The target was an MqsA family antitoxin from a type II toxin-antitoxin system of Chloroflexota, and the sequence used may represent just one domain of the protein. The site lay where a helical stretch met neighbouring strands and loops, offering a mixture of hydrophobic and polar side chains. The binder was a nanobody, numbered here sequentially along its chain and not by an antibody scheme.

Target sequence: MTGKLGKGSRCPLCGGRLEWGTATIPFVLPDTVVLVKEVPAEVCQSCHEPYLTGQAVDHITDLLNRLRGLRAEVLIFSYAQFASTAQPIVAAESP

Starting nanobody: DVQLQASGGGSVQAGGSLRLSCVASQNISDFIFMGWYRQVPGSQRERVALIIDKFISYAGSVEGRFTISRDNAKNSIYLQMNNLKPEDSAVYYCRANSYGDYWGQGTQVTVSS

This is the structural model for those sequences.
């Protein structure tokens, strides 16, 4: 993205103002906690709820799917660390 | 071991609607992510809609027309498809992940112009 996204979207939970920024999001898996830092998101300035872009959701899904079966207690990633090098895994996977 | 059963496909004219269902053999509240993918013969399987935790993503080509949802009480995920177009014709597969990566057998959607 080459410019700032506009302000003015409203939070669907509380009606507060959304602003573009980043969020740190924990994913609690059966064996592992995965913390993803600096995820691009619209963040509500009133209730602090993050709203991720579809691209961010896709990249995180690919990461978590690659972590399937890993037996680490805690993993920490910066979003840019995996998002800039990832190809969507979906097309290469088969049942 | 999780089994996913996809259903709800069929033939419809352009502008029509269909609702796909995917029933899991185990409690879906344990799934890390769930989603719908589609494939046209000779092409790669593409993402349509995903749920990961409380976050939802749609492919740009279906945003505003398709809605993914889940019903934990019925161990099911759904894809409501509105304003269908011929380019939406494909085999639709549900996918879920818990301790493993699971795919349904697919359900055919055909949209005629």
């Amino acid at each position: 993205m080459t410019g700032k996204l506009g302000k003015g979207s409203r939070c669907p939970l509380c009606g507060g103002r959304l602003e573009w920024g980043t969020a740190t999001i924990p994913f609690v898996l059966p064996d592992t906690v995965v913390l993803v830092k600096e995820v691009p998101a619209e963040v509500c300035q009133s209730c602090h709820e993050p709203y991720l872009t579809g691209q961010a959701v896709d990249h995180i899904t690919d990461l978590l799917n690659r972590l399937r079966g890993l037996r680490a207690e805690v993993l920490i990633f910066s979003y840019a660390q995996f998002a800039s090098t990832a190809q969507p895994i979906v097309a290469a996977e088969s049942p | 071991d999780v089994q996913l059963q996809a259903s709800g496909g069929g033939s419809v004219q352009a502008g029509g609607s269909l609702r796909l269902s995917c029933v899991a053999s185990q409690n879906i509240s344990d799934f890390i992510f769930m989603g719908w993918y589609r494939q046209v013969p000779g092409s790669q399987r593409e993402r349509v809609a995903l749920i990961i935790d409380k976050f939802i993503s749609y492919a740009g080509s279906v945003e505003g027309r398709f809605t993914i949802s889940r019903d934990n009480a019925k161990n099911s995920i759904y894809l409501q498809m509105n304003n269908l177009k011929p380019e939406d014709s494909a085999v639709y597969y549900c996918r879920a992940n818990s301790y493993g990566d699971y795919w349904g057998q697919g359900t055919q959607v055909t949209v005629s112009s």

All structures and binding outcomes described here were computed, and none was measured.

In the starting model, the nanobody's CDR2 did much of the packing. Its Ile52 and Phe55 lay against a hydrophobic patch that included the target's Ile25, Phe27, Pro50, Leu52, Ile60 and Leu64. Salt bridges joined the binder's Lys54 to the target's Glu49 and the framework residue Arg47 to the target's Asp58. CDR1 reached the target's Leu29 and the helix, while CDR3 met Pro30, Asn65 and Arg68. Each mutant was made from the best design so far, called the current lead, and compared with it.

From what the model said, glutamine in place of the binder's Asp101 likely diminished binding. This CDR3 aspartate had packed against the target's Arg68 while lying near the like-charged Glu93. A neutral amide might have relieved that repulsion, but the mutant could not be placed on the target with confidence. One possible reading was that the negative charge did more good near the arginine than harm near the glutamate.

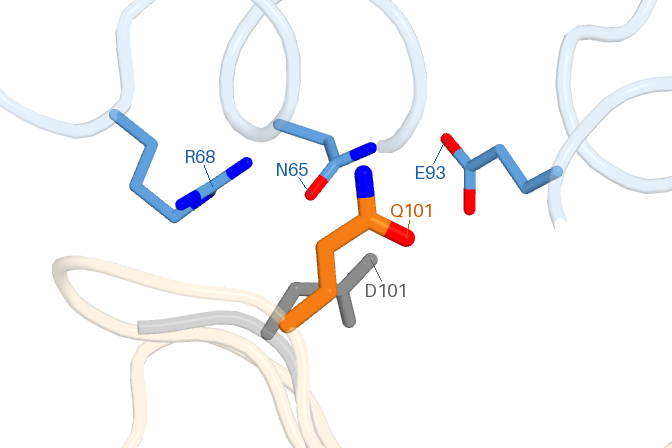
Glutamine (orange, the new side chain) in place of Asp101 (gray, the old one), laid onto the earlier pose, with the target's Asn65, Arg68 and Glu93 in blue. Dashes in these pictures mark polar contacts in a single prediction; the text follows the consensus of the predictions, so the two can differ.

The mutation putting histidine in place of Phe55, in CDR2, compromised predicted affinity. The phenyl ring had rested on the target's Ile25, Phe27, Pro50 and Leu52, and no reliable binding arrangement emerged without it. Histidine is also aromatic, but it is smaller and much more polar, which probably made it a poor match for such a greasy surface.

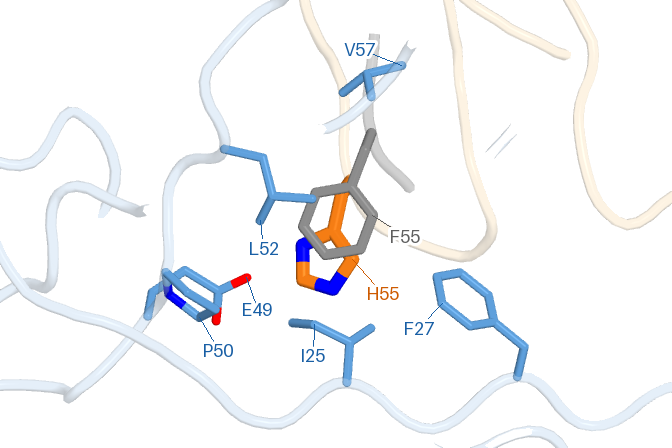
Histidine in place of Phe55, with the target's Ile25, Phe27, Pro50 and Leu52.

Bearing asparagine in place of Asp101, the binder was predicted to bind less strongly. Asparagine keeps nearly the size and shape of aspartate while dropping its charge, yet the model again failed to settle on a complex. The extra length of glutamine was therefore unlikely to be the whole problem, and the carboxylate itself seemed to matter, whether for the target's Arg68 or for the shape of CDR3.

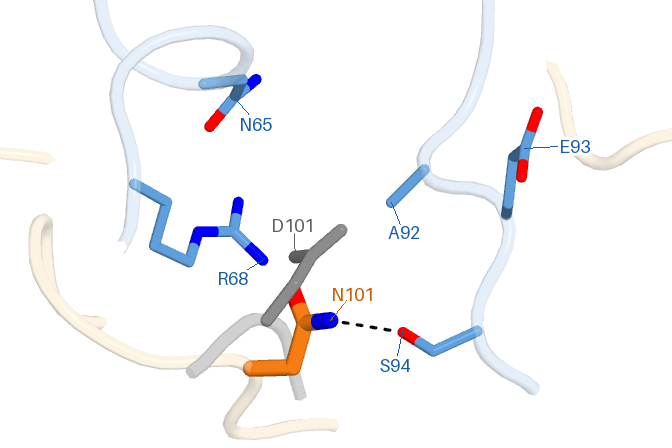
Asparagine in place of Asp101, with the target's Asn65, Arg68 and Glu93.

A mutant with isoleucine in place of Leu50 and phenylalanine in place of Asp101 came out behind the current lead in the predictions. The binder's Leu50, in CDR2, had packed on the target's Thr61, and Asp101 on Arg68. With the mutant's position uncertain, no new contacts could be read. Losing the aspartate again was a plausible cause, but the effects of the two mutations could not be separated.

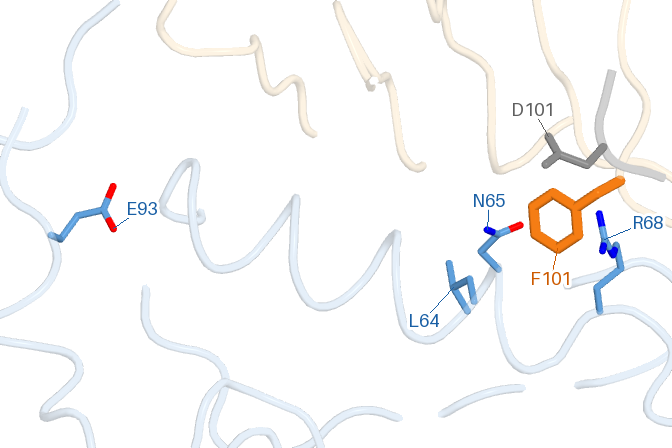
Phenylalanine in place of Asp101, with the target's Leu64, Asn65, Arg68 and Glu93.

According to the model, glycine in place of Asp53 likely enhanced binding. This CDR2 aspartate had pressed against the target's Phe27, which the glycine only grazed. Packing was also lost between the binder's Phe33 and the target's Asn65, Leu50 and the target's Thr61, and Phe55 and the target's Phe27, so the contacts did not account for the gain. Removing a charge from beside a hydrophobic ring may have helped, as may the backbone freedom that glycine gives a turn. This mutant became the current lead.

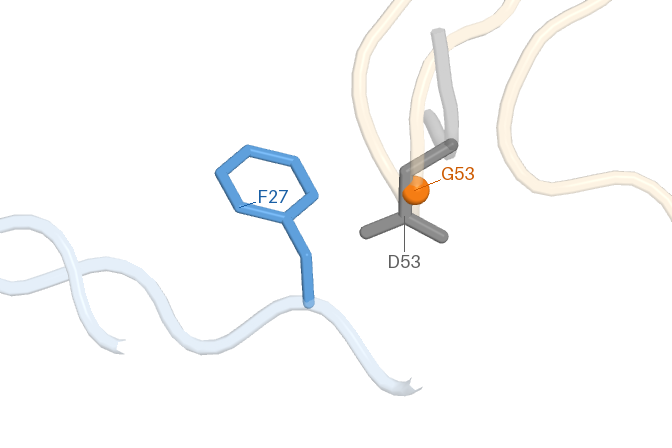
Glycine in place of Asp53, with the target's Phe27.

Threonines in place of both Asn97 and Ser98 severely compromised predicted affinity. In CDR3 of the lead, Asn97 hydrogen-bonded to the target's Asn65 and packed on Arg68, which Ser98 merely brushed. The mutant had no dependable pose. Threonine is shorter than asparagine and branches next to the backbone, so it may have missed the hydrogen bond or distorted the loop, though neither mutation was tried alone.

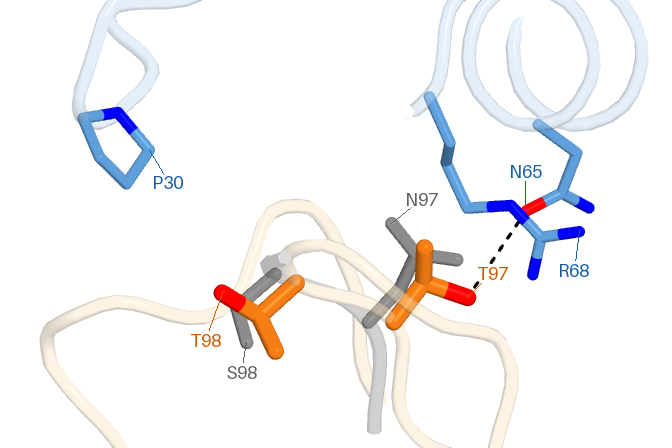
Threonines in place of Asn97 and Ser98, with the target's Pro30, Asn65 and Arg68.

With tyrosine in place of Asp101, the binder was expected to bind far less strongly. In this lead the aspartate packed against the target's Asn65, and the bulky phenol left the model unsure where the nanobody belonged. Every replacement tried here, amide or aromatic, had removed the negative charge, which suggested that a small acidic residue suited the position.

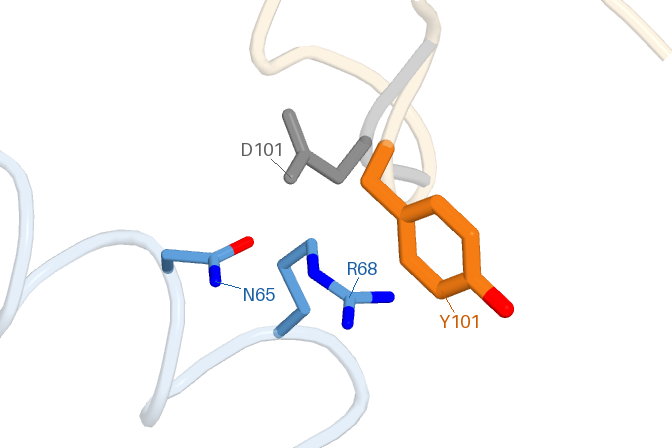
Tyrosine in place of Asp101, laid onto the earlier pose, with the target's Asn65 and Arg68.

Glutamine in place of Ala59, together with arginine in place of Gly100, came out far behind the current lead in the model. The binder's Ala59, in CDR2, had made no lasting contact, while Gly100, in CDR3, lightly touched the target's Arg68. No trustworthy complex was obtained. A new arginine beside the target's own could have brought repulsion and crowding, and CDR3 may have needed its glycine, but the glutamine could not be ruled out as a cause.

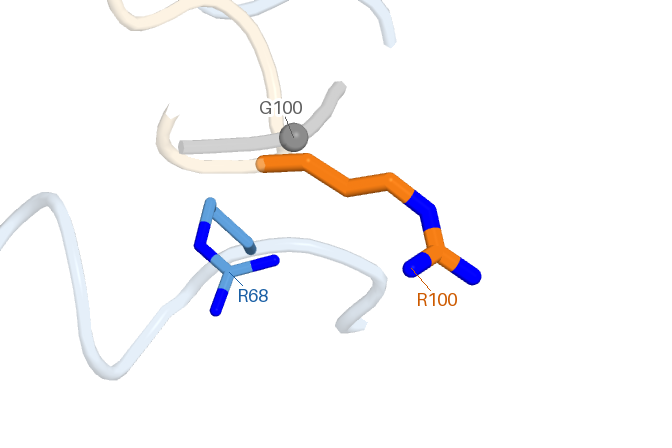
Arginine in place of Gly100, laid onto the earlier pose, with the target's Arg68.

From what the model said, tyrosine in place of Phe55 likely had little effect on binding. The new ring still packed on the target's Ile25 and Pro50, although it gave up the contact with the target's Leu52. Set beside the histidine result, this suggested that the patch favored a six-membered aromatic ring and could accept an added hydroxyl without profiting from it. The lead kept its phenylalanine.

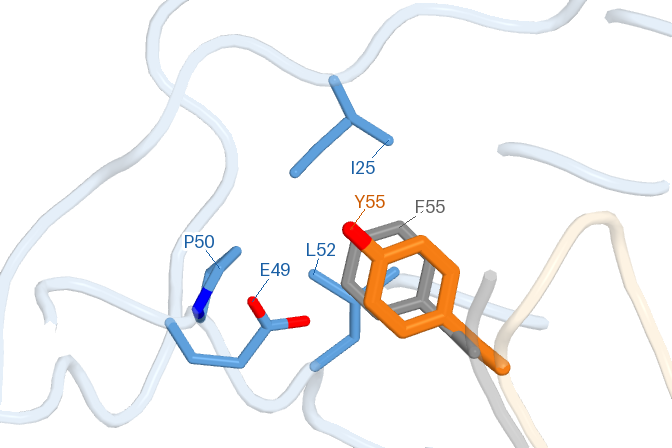
Tyrosine in place of Phe55, with the target's Ile25, Glu49, Pro50 and Leu52.

The mutation placing leucine at Ile32, in CDR1, spared predicted affinity, leaving it about the same. Isoleucine had packed on the target's Leu29 and Pro30. Leucine kept Leu29 and traded Pro30 for Leu64, while the binder's Ile52 picked up the target's Val57. One hydrophobic arrangement had apparently been exchanged for an equivalent one, and the mutation was not carried forward.

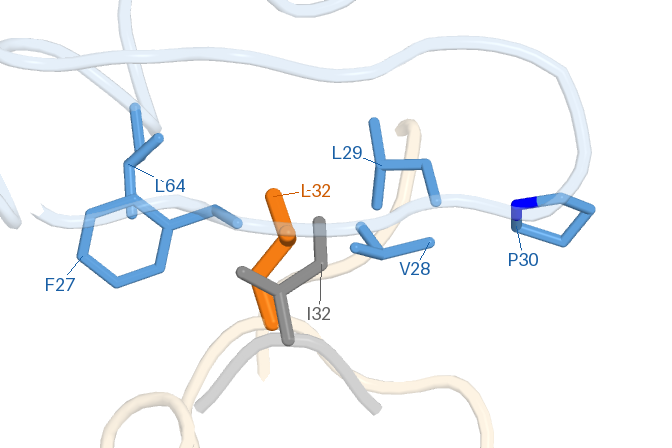
Leucine in place of Ile32, with the target's Leu29, Pro30 and Leu64.

Bearing methionine in place of Ile52, the binder was predicted to bind much less strongly. The isoleucine had sat against the target's Phe27 and Leu64, between strand and helix, and the mutant could not be positioned reliably. Since methionine is hydrophobic too, shape was the likelier explanation: a long, flexible, unbranched chain may have filled this space less well than a compact, branched one.

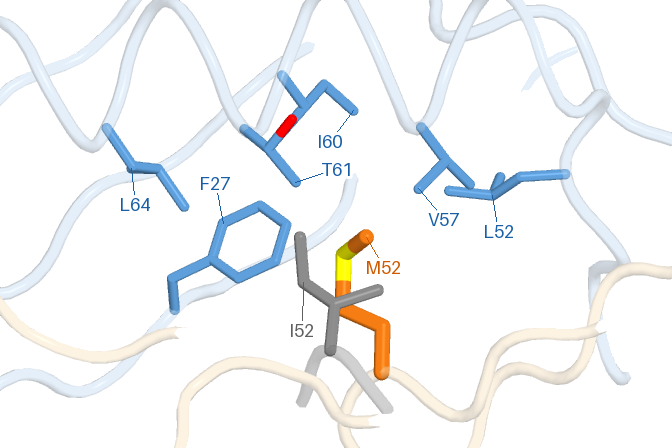
Methionine in place of Ile52, with the target's Phe27, Ile60, Thr61 and Leu64.

When methionine was modelled in place of Phe33, it came out far behind the current lead. This CDR1 ring had lain on Thr61 and Leu64 of the target's helix, and its replacement yielded no convincing complex. A broad, rigid ring probably covered the helix surface, or braced the neighbouring loops, in a way that a slender side chain could not.

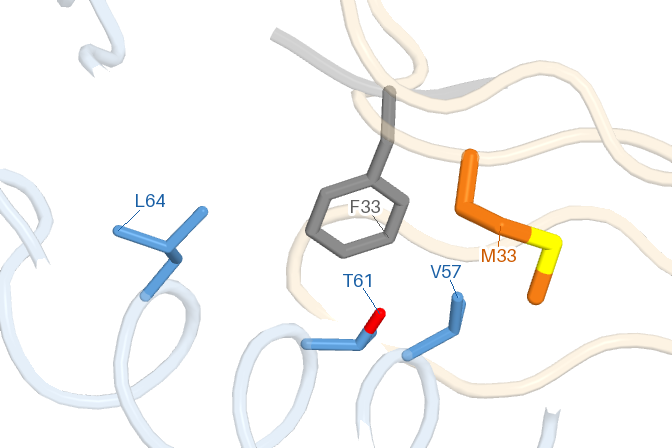
Methionine in place of Phe33, with the target's Val57, Thr61 and Leu64.

The model indicated that glycine in place of Phe55 likely diminished binding a great deal. It removed the whole side chain that had covered the target's Ile25, Pro50 and Leu52, and the pose became uncertain. Together with the histidine and tyrosine mutants, this pointed to a large, mostly nonpolar ring here as an anchor of the interface.

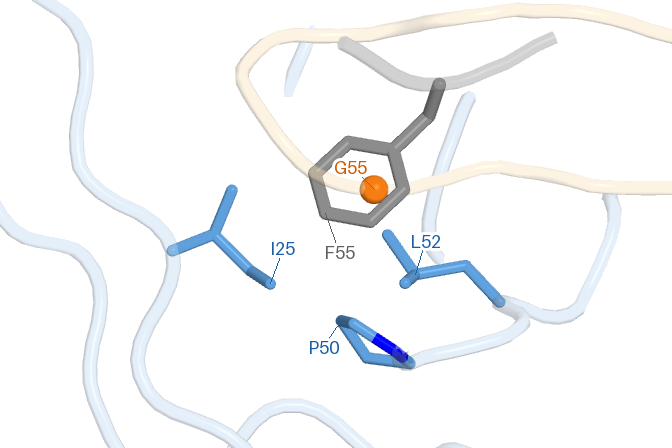
Glycine in place of Phe55, with the target's Ile25, Pro50 and Leu52.

The paired mutations of valine in place of Ser57 and serine in place of Tyr99 boosted predicted affinity. In CDR2, the new valine packed on the target's Val57 as the serine had, but offered it a more hydrophobic partner. In CDR3, Tyr99 had packed on the target's Pro30 and Asp31 and hydrogen-bonded to the latter. Ser99 gave these up and used its backbone to hydrogen-bond with the target's Arg68. Either change could have supplied the gain, and both passed into the new current lead.

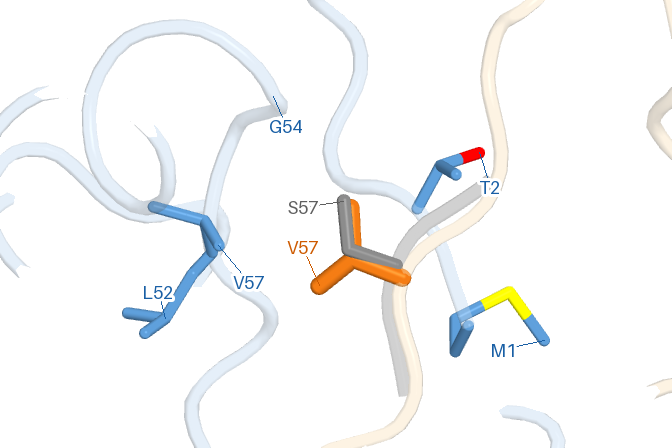
Valine in place of the binder's Ser57, with the target's Leu52, Gly54 and Val57.

With methionine in place of its new Val57, the binder was expected to bind far less strongly. The longer chain still met the target's Val57 and also reached Thr53, while the binder's Ile32 shifted from the target's Pro30 to Leu64. These contacts did not explain so large a drop. Since both serine and valine had been accommodated, the position may simply have favored a short side chain.

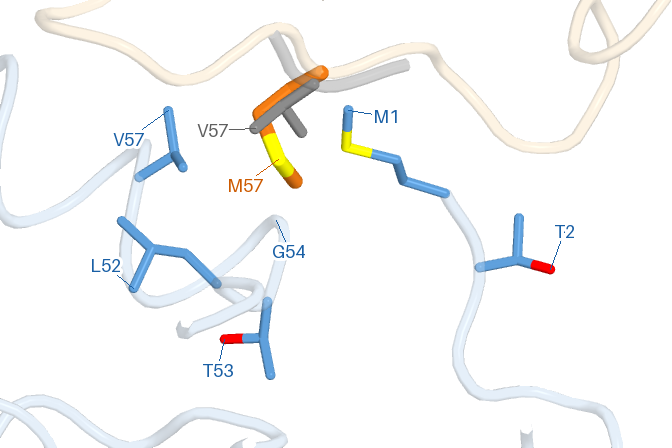
Methionine in place of the binder's Val57, with the target's Thr53, Gly54 and Val57.

Isoleucine in place of Arg95 came out far behind the current lead in the predictions. This arginine, at the base of CDR3, had hydrogen-bonded to the target's Asn65 in the starting design but by now only skimmed Thr61 and Asn65. Such slight contact hardly explained why the model lost confidence in the complex. The arginine may have supported the loop from within, perhaps through the nearby Asp101 of the binder.

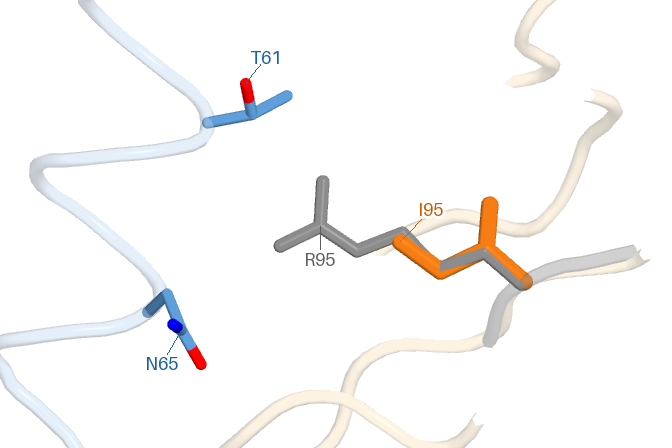
Isoleucine in place of Arg95, laid onto the earlier pose, with the target's Thr61 and Asn65.

From what the model said, leucine in place of Ile52 likely enhanced binding. In the lead, the isoleucine packed only on the target's Phe27, whereas leucine also reached Val57, Ile60 and Thr61 on the helix. The binder's Arg47 gained packing on the target's Asp58 and its Val57 on the target's Gly54, although Arg47 lost a hydrogen bond to the Gly54 backbone and Ile32 left the target's Pro30. Leucine branches one carbon farther out than isoleucine, which probably let it span strand and helix while staying more compact than methionine. This mutant became the current lead.

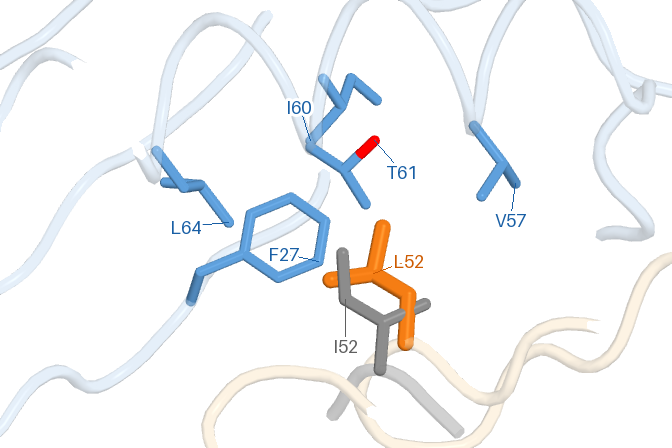
Leucine in place of Ile52, with the target's Phe27, Val57, Ile60 and Thr61.

The mutation putting glycine in place of the binder's Leu52 heavily compromised predicted affinity. The position lost steady contact with the target, and the nanobody shifted. Its Ile32 and Phe55 moved onto the target's Phe27 and its Lys54 onto Pro26, but the salt bridge from Lys54 to Glu49 broke, Phe55 left Pro50, and Arg47 stopped packing on Asp58. The leucine thus appeared to hold the surrounding interface in register as well as filling space.

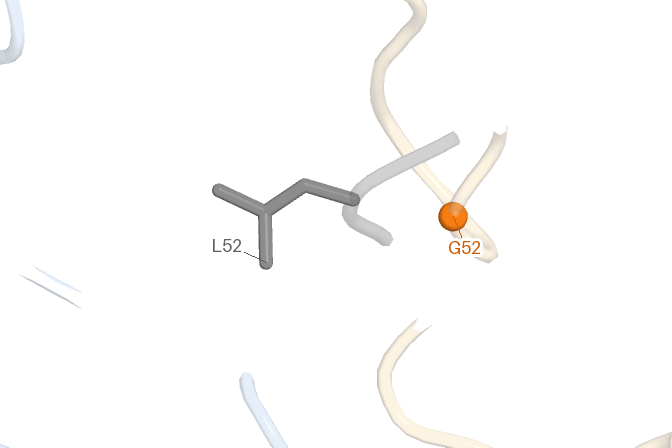
Glycine in place of the binder's Leu52, with the old binder laid onto the new pose and no target residue near enough to be drawn.

Bearing leucine in place of Ile56, the binder was predicted to bind less strongly. This CDR2 isoleucine had only brushed the target's Met1, Thr2 and Gly3, and leucine made no persistent contact. The binder's Arg47 also lost its packing on the target's Asp58, and its Val57 that on the target's Gly54. Isoleucine's branching near the backbone favors an extended strand, so its role may have been to position its neighbours. The lead kept Ile56.

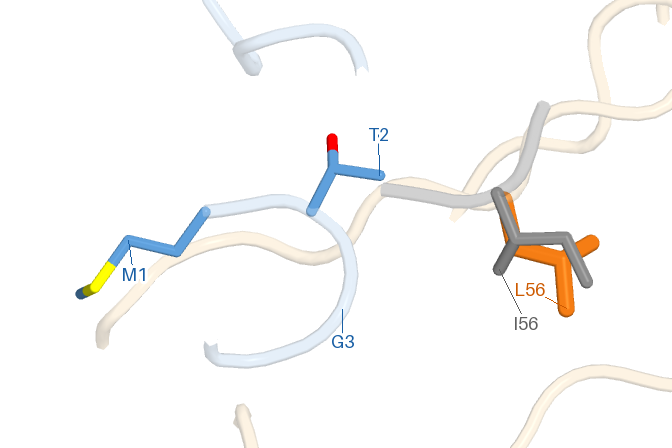
Leucine in place of Ile56, with the target's Met1, Thr2 and Gly3.

The best design overall carried leucine in place of Ile52, glycine in place of Asp53, valine in place of Ser57 and serine in place of Tyr99. It was predicted to bind far better than the starting nanobody, and its interface was modelled with confidence.

Final nanobody: DVQLQASGGGSVQAGGSLRLSCVASQNISDFIFMGWYRQVPGSQRERVALILGKFIVYAGSVEGRFTISRDNAKNSIYLQMNNLKPEDSAVYYCRANSSGDYWGQGTQVTVSS

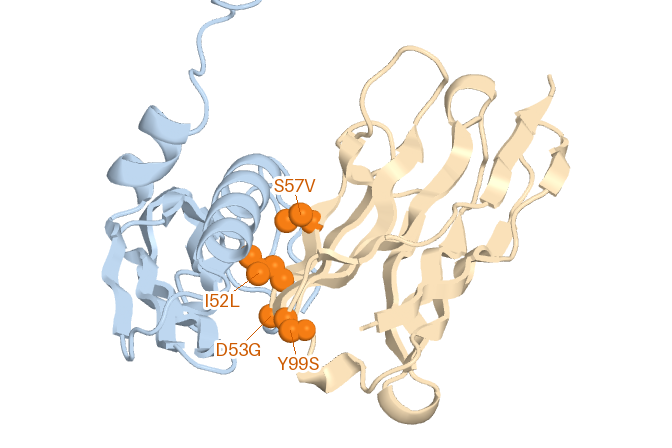
The whole final complex, with the target in pale blue, the binder in pale orange and the side chains that differ from the start as orange spheres.

For this target, the predictions favored a binder built around well-fitted hydrophobic side chains in CDR2. Position 52 did best with leucine, bridging the target's Phe27 to Val57, Ile60 and Thr61. Position 55 needed phenylalanine or tyrosine over the target's Ile25 and Pro50. Glycine was preferred to aspartate at 53, isoleucine to leucine at 56, and a short side chain at 57. In CDR1, position 33 favored its aromatic ring against the target's Thr61, while position 32 accepted isoleucine or leucine against Leu29.

Around that core, the favored design kept salt bridges from Lys54 to the target's Glu49 and from Arg47 to Asp58, though neither binder residue was mutated. Its CDR3 met the target's Asn65 and Arg68 through Asn97, Asp101 and the backbone of Ser99, with Arg95 retained at the base. The predictions argued against methionine at 33, 52 or 57, glycine at 52 or 55, histidine at 55, isoleucine at 95, and trading the aspartate at 101 for an amide or an aromatic ring.